# Fitting a nanobody to archaeal Gar1

The target is Gar1, an H/ACA RNA-protein complex protein from a Candidatus Helarchaeota archaeon. Its site poses a mixed chemical problem: charged and polar side chains lie among greasy ones, so a binder must cover the hydrophobic groups without stranding the polar ones. The structures and effects described here come from computation and, though plausible, have not been measured.

Target sequence: MRRINKVLHVSNQKHLIVRVAPNQINVLKIGQTVVTENLTKLGRIFDIFGPVNHPFVSIKLNPDIMGAENLVGEMIYSFEEKKSKKRKRNS

Starting nanobody: QVQLQESGGGLVQAGGSLRLSCAASGSISSIDAMGWYRQAPGKLRELVAAINTDGETMYADSVKGRFTISRDNAKNTVYLQMNSLKAEDTAVYYCNARKRRGVVSDGYWGQGTQVTVSS

This is the structural model for those sequences.
């Protein structure tokens, strides 16, 4: 997993908006699962946007997440979930 | 109230191994995750590994494949097996336990145990 940053705010469409450093753009990917420090799955990275030197990430929250405004200021993390291993046998 | 007691730190040669333990006591029935953080001098504290009550685990990329977190539910104890240790792993390691409060959690911390990896 990789640290993203503290949540900046929650959009009207229930996305978390997070400012990230330019050097994080290459390692954060759209579709990565986003979790809290206690491994609560929040949603997935939806978009990476803004100027190259001041980028932002949006996270689309899962529908069952309640009280999203309480996440403002909380640290969130990305990680890749387990993937099928079968294709690696042919490389 | 949750009390956390770390043990197993010390001095070890690069390439060596250590096993950290953290025993939880007190009002522990509502803990839904435990983990390890570390802090080297002059650096911010970072999450190293975490495990939840479902047995799901999460590792910092810098330790993935070398460190393993595990939990003994009967003893309310988590372990961090640290293999292939490097000088960059030198830090104070803190046990952390989290009680879920809605979408956020409240954290409890141990006093820390020093891990020193010599060349």
């Amino acid at each position: 997993m990789r640290r993203i940053n503290k949540v900046l705010h929650v959009s009207n469409q229930k996305h978390l908006i997070v400012r990230v450093a330019p050097n994080q753009i290459n390692v954060l990917k759209i579709g990565q699962t986003v979790v809290t420090e206690n491994l609560t799955k929040l949603g997935r990275i939806f978009d990476i946007f803004g100027p190259v030197n001041h980028p932002f990430v949006s996270i689309k929250l899962n529908p069952d997440i309640m009280g999203a405004e309480n996440l403002v200021g909380e640290m969130i993390y990305s990680f890749e979930e387990k993937k099928s291993k079968k294709r690696k046998r042919n490389s | 109230q949750v009390q956390l007691q770390e043990s197993g730190g010390g001095l070890v040669q690069a390439g060596g191994s250590l096993r950290l333990s953290c025993a939880a006591s007190g009002s522990i029935s509502s803990i839904d995750a435990m983990g390890w953080y570390r802090q080297a001098p002059g650096k911010l504290r970072e999450l190293v590994a975490a495990i939840n009550t479902d047995g799901e685990t999460m590792y910092a990329d810098s330790v993935k494949g070398r460190f393993t977190i595990s939990r003994d539910n009967a003893k309310n104890t988590v372990y961090l097996q640290m293999n292939s240790l490097k000088a960059e792993d030198t830090a104070v390691y803190y046990c952390n336990a989290r009680k879920r409060r809605g979408v956020v959690s409240d954290g409890y911390w141990g006093q820390g145990t020093q891990v020193t990896v010599s060349s």

Numbering runs sequentially along each chain, not by an antibody scheme. Each mutant is made from, and compared with, the best design so far, called the current lead.

## 1. A33S

How would you characterise the effect of A33S on binding? Favourable: predicted binding improves, and this mutant becomes the current lead. In the binder's CDR1, serine rests against target Asn38 just as alanine does. A small hydroxyl may suit that polar neighbour, though no new hydrogen bond appears.

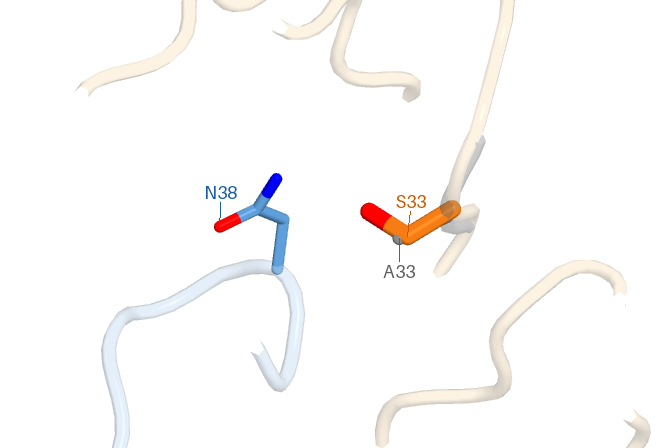
A33S beside Asn38, with the old side chain gray, the new one orange and target residues blue. The close-ups each come from a single predicted structure, whose polar contacts are dashed; the text follows the consensus of the predictions, so the two can differ.

## 2. G107A

Does G107A weaken the interaction? No, it is predicted to be essentially unaffected, and the lead stands. Neither residue at this CDR3 position steadily touches the target, so the added methyl has little to offer. Elsewhere, binder Val103 loses contact with target Ile65.

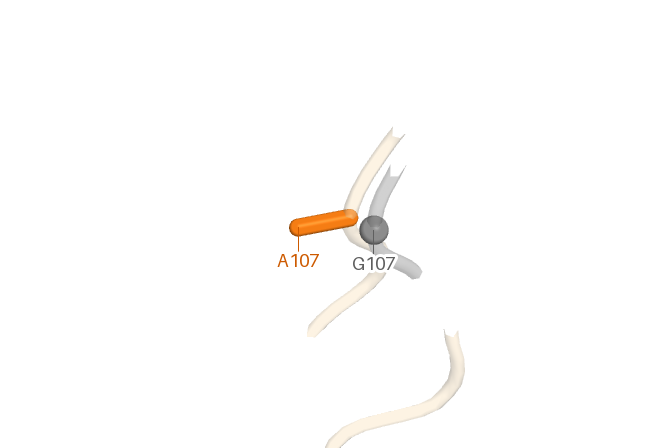
G107A, with no target residue close enough to draw.

## 3. S105H

How does S105H affect the thermodynamic favourability of binding? The predicted favourability drops sharply. Ser105 in CDR3 lies against target Asn38, while the histidine mutant has no reliable modelled placement. An imidazole ring may be too bulky here.

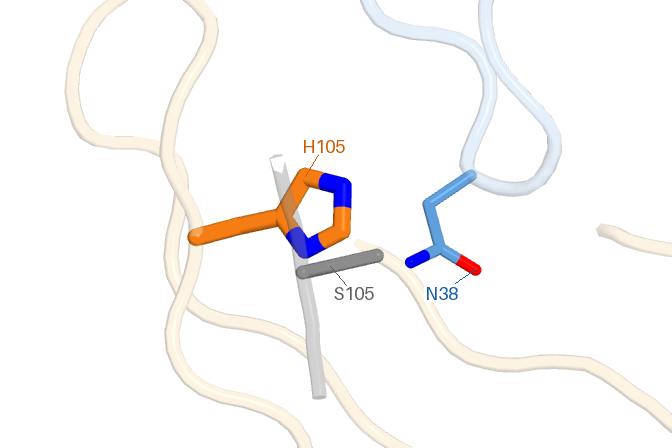
S105H next to target Asn38.

## 4. R100G + V103I

What effect does R100G + V103I have? Unfavourable: predicted binding suffers, and the pair is dropped. In CDR3, Arg100 only grazes target Asn38 and Thr40, whereas Gly100 makes a backbone hydrogen bond to Asn38. Ile103 keeps valine's contacts with target Ile65 and Leu71 and adds Leu42, while binder Ala50 gains target Leu39. These gains do not explain the setback, although glycine might loosen the loop.

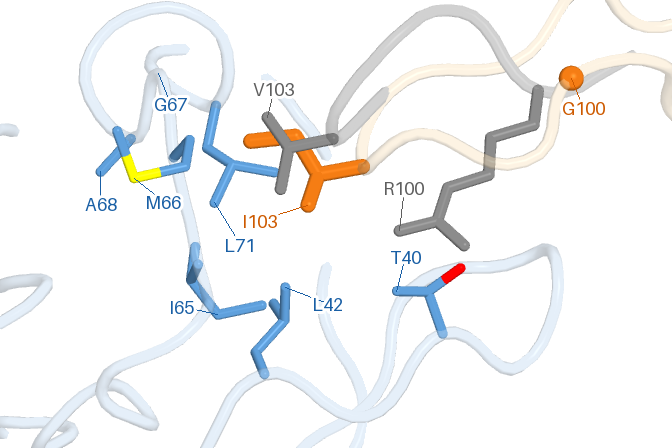
R100G + V103I, with target residues including Thr40, Leu42, Ile65 and Leu71.

## 5. D32N + V104T

Does D32N + V104T weaken the interaction? Yes, severely in the prediction, leaving no dependable binding geometry. In the lead, Asp32 of CDR1 hydrogen-bonds to target Asn38, and Val104 of CDR3 meets target Asn70, Leu71 and Glu74. Both replacements roughly preserve shape, so the lost charge, the added hydroxyl or both may be responsible.

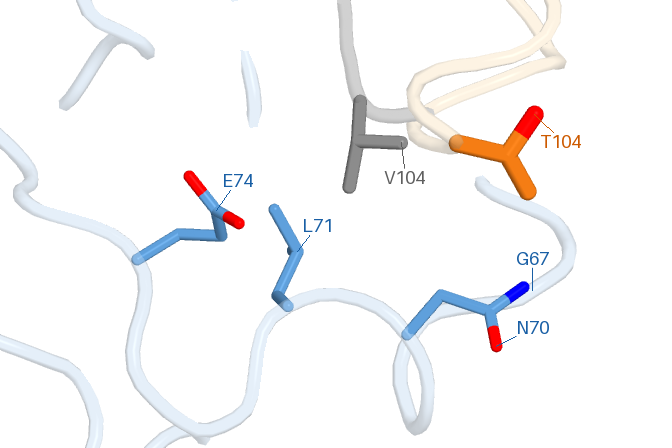
V104T among target Gly67, Asn70, Leu71 and Glu74.

## 6. S33H + Y59H

What happens to the favourability of binding with S33H + Y59H? It falls steeply in the model, and the mutant's position becomes uncertain. Binder Ser33 touches target Asn38, and Tyr59 of CDR2 forms a backbone-to-backbone hydrogen bond with target Met1. That bond needs no particular side chain, which suggests crowding at position 33, but neither replacement is isolated.

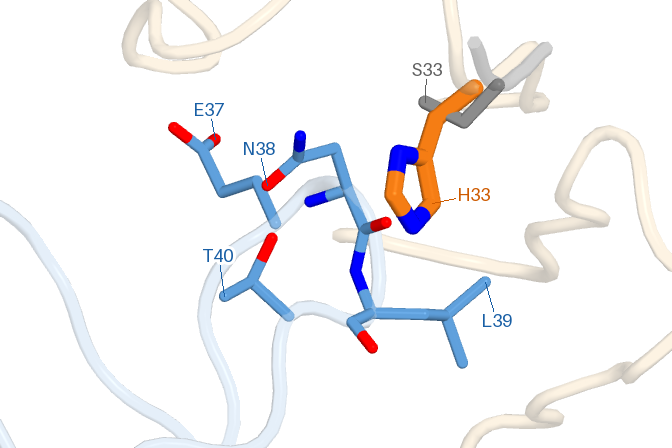
S33H laid onto the earlier pose, near target Glu37, Asn38, Leu39 and Thr40.

## 7. E56Q + V104H

How would you describe the effect of E56Q + V104H? Very unfavourable: predicted binding suffers, with no trustworthy arrangement remaining. Glutamine lacks the charge with which Glu56 of CDR2 forms a salt bridge to target Lys41. Histidine puts a polar ring where binder Val104 meets target Leu71. Either could contribute.

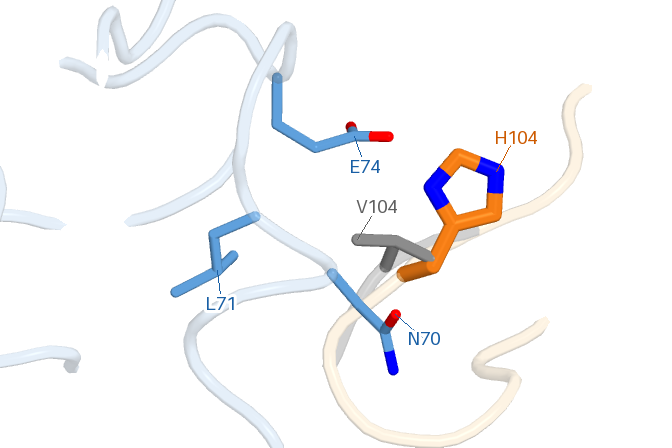
V104H beside target Asn70, Leu71 and Glu74.

## 8. N52F

Does N52F weaken the interaction? Yes, the predicted loss is large, and the mutant cannot be placed with confidence. Asn52 in CDR2 leans on target Leu39. Phenylalanine is chemically a good partner for leucine, but there may be no room for its ring.

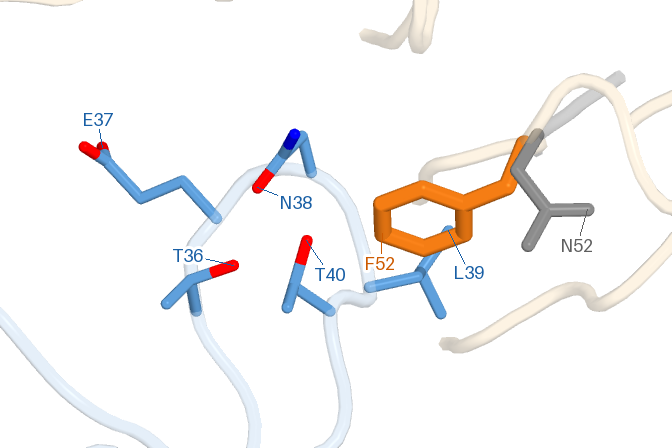
N52F superimposed on the earlier pose, near target Thr36 through Thr40.

## 9. S33Q

How does the favourability of binding respond to S33Q? It is computed to go far down, with no settled binding mode. Glutamine is polar, like the binder serine that touches target Asn38, but considerably longer. Polarity alone therefore seems insufficient here.

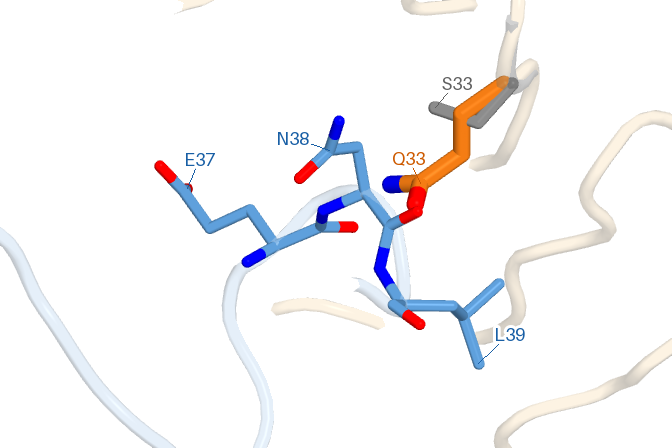
S33Q laid onto the earlier pose, beside target Glu37, Asn38 and Leu39.

## 10. D32L + M58L

What is the effect of D32L + M58L? Strongly unfavourable: predicted binding suffers, and the geometry becomes unreliable. Leucine cannot supply the side-chain hydrogen bonding that binder Asp32 offers target Asn38. The other leucine shortens Met58 of CDR2, which touches target Met1, Val35, Leu39 and Phe79. This mutant cannot separate the two effects.

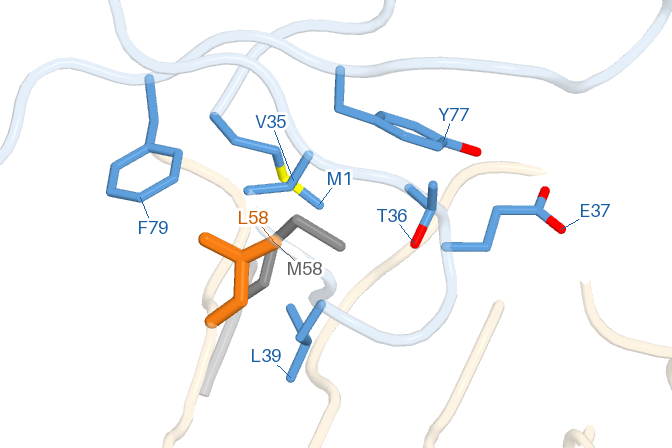
M58L, with target residues including Met1, Val35, Leu39 and Phe79.

## 11. R98Y

Does R98Y weaken the interaction? Yes, greatly, according to the model, which finds no convincing fit. Arg98 in CDR3 lies along target Glu37 and Asn38 and forms a salt bridge with Glu37. Tyrosine offers bulk without positive charge, probably a poor exchange beside a carboxylate.

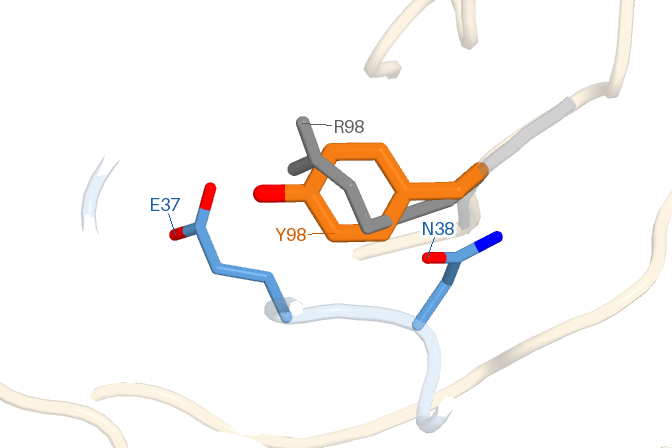
R98Y superimposed on the earlier pose, beside target Glu37 and Asn38.

## 12. S33R

How is the favourability of binding affected by S33R? It plunges in the prediction, and the docking becomes uncertain. Arginine might in principle pair with nearby target Glu37, but it is far larger than the binder serine touching Asn38. As with glutamine, limited space is a likely explanation.

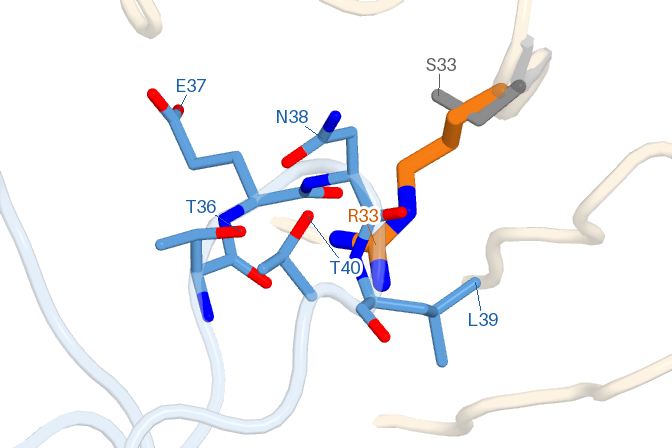
S33R laid onto the earlier pose, near target Thr36 through Thr40.

## 13. M58F

How would you characterise the effect of M58F? Highly unfavourable: predicted binding suffers, and no credible complex emerges. Binder Met58 threads among target Met1, Val35, Leu39 and Phe79. Phenylalanine is also hydrophobic, but its broad, rigid ring may not fit between them.

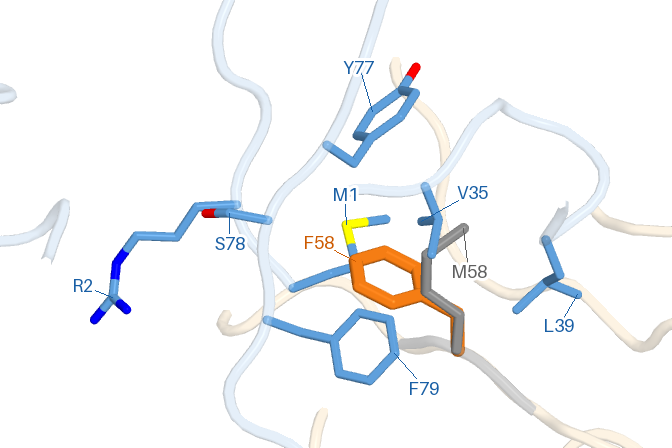
M58F superimposed on the earlier pose, with target residues including Met1, Val35, Leu39 and Phe79.

## 14. M58Y

Does M58Y weaken the interaction? Yes, the expected loss is again large, with no well-defined placement. Tyrosine brings a ring and a hydroxyl to the greasy target patch that binder Met58 occupies. Since phenylalanine also fares badly, the ring is the likelier problem.

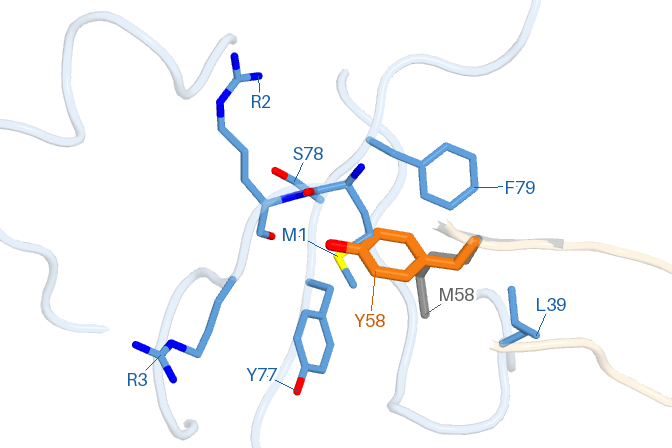
M58Y laid onto the earlier pose, with target residues including Met1, Leu39, Tyr77 and Phe79.

## 15. Y59A + V103I

What does Y59A + V103I do to the favourability of binding? The predicted favourability goes up, and both replacements enter the current lead. Binder Ala59 keeps the backbone hydrogen bond to target Met1 without tyrosine's ring. Ile103, one carbon larger than valine, extends the hydrophobic contact from target Ile65 and Leu71 to Leu42. V103I also appears in the unfavourable mutant 4, but is never tried alone, so the credit belongs to the pair.

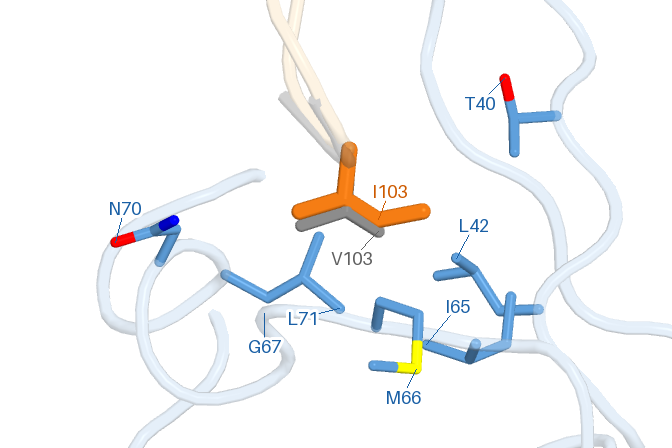
V103I, with target residues including Leu42, Ile65 and Leu71.

## 16. E56F

What effect does E56F have on binding? Neutral: predicted binding is about the same, and the lead keeps Glu56. The binder gives up its salt bridge to target Lys41, while the new ring settles against target Leu39 and Phe79. The two kinds of contact may roughly offset each other.

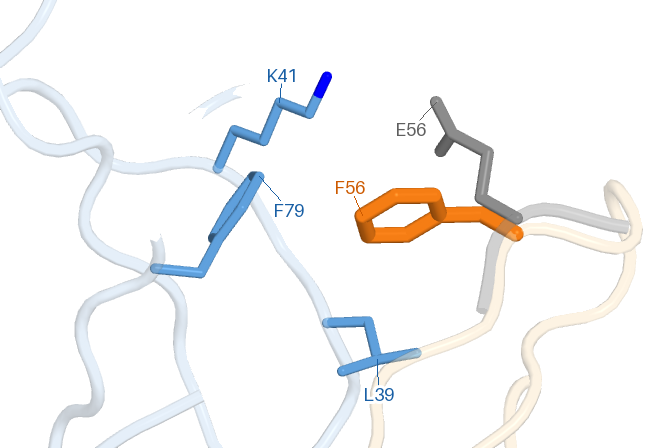
E56F near target Leu39, Lys41 and Phe79.

## 17. M58L

Does M58L weaken the interaction? No, it is predicted to tighten, and this mutant becomes the current lead. In this background, binder Met58 touches target Met1, Val35 and Leu39, whereas leucine touches Leu39 and Phe79. Binder Asn52 also loses its contact with Leu39. A compact, less flexible aliphatic group may simply fit better. This points to D32L as the trouble in mutant 10, although the backgrounds differ.

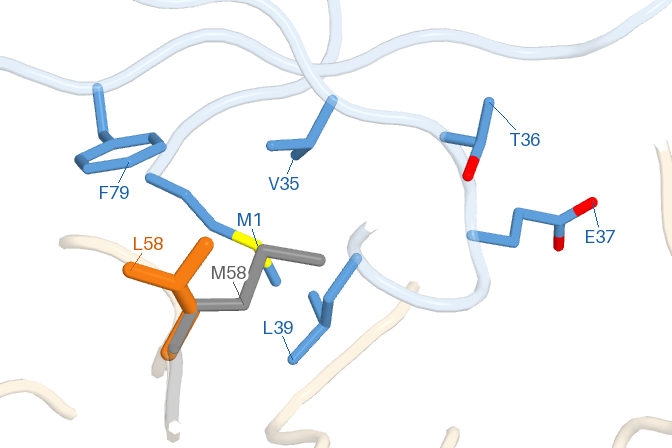
M58L, with target residues including Met1, Val35, Leu39 and Phe79.

## 18. R98N

How does R98N affect the favourability of binding? It goes down sharply in the model, leaving the mutant's position in doubt and the lead unchanged. Asparagine is polar but short and neutral, so it cannot reproduce binder Arg98's salt bridge to target Glu37. Together with the tyrosine result, this suggests that arginine's charge and reach matter.

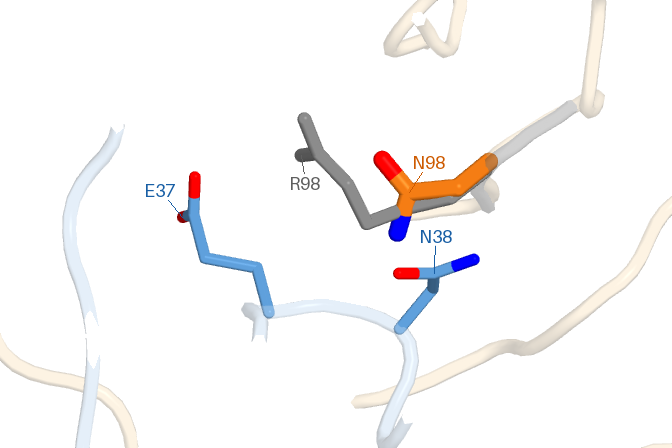
R98N superimposed on the earlier pose, beside target Glu37 and Asn38.

## What this target wants from a binder

The best design overall is mutant 17, carrying A33S + M58L + Y59A + V103I. Its interface is modelled with confidence, and its predicted binding is far better than that of the starting nanobody.

Final sequence: QVQLQESGGGLVQAGGSLRLSCAASGSISSIDSMGWYRQAPGKLRELVAAINTDGETLAADSVKGRFTISRDNAKNTVYLQMNSLKAEDTAVYYCNARKRRGIVSDGYWGQGTQVTVSS

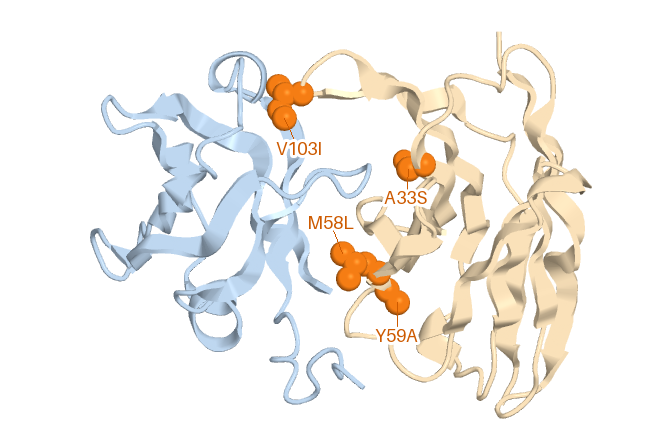
The final complex, with the target pale blue, the binder pale orange and side chains that differ from the start as orange spheres.

Around target Glu37 and Asn38, the predictions favour precise polar partners. Binder Arg98 supplies a salt bridge and framework Tyr37 a hydrogen bond to Glu37. Asp32 hydrogen-bonds to Asn38, with small serines at binder positions 33 and 105 alongside.

On the hydrophobic surfaces, the predictions favour aliphatic side chains of moderate size. Binder Leu58 meets target Leu39 and Phe79, Ile103 meets target Leu42, Ile65 and Leu71, and framework Leu47 meets target Met1 and Tyr77. At the target's N-terminus, binder Ala59 and Asp61 hold the backbone of Met1, and Asp61 forms a salt bridge with Arg2. Binder position 56 accepts either glutamate or phenylalanine.

The predictions argue against large side chains at binder positions 33 and 105, aromatic rings at 52 and 58, and the loss of Arg98. They also favour keeping binder Asp32 and Val104, though less certainly, because those are only ever replaced alongside another residue.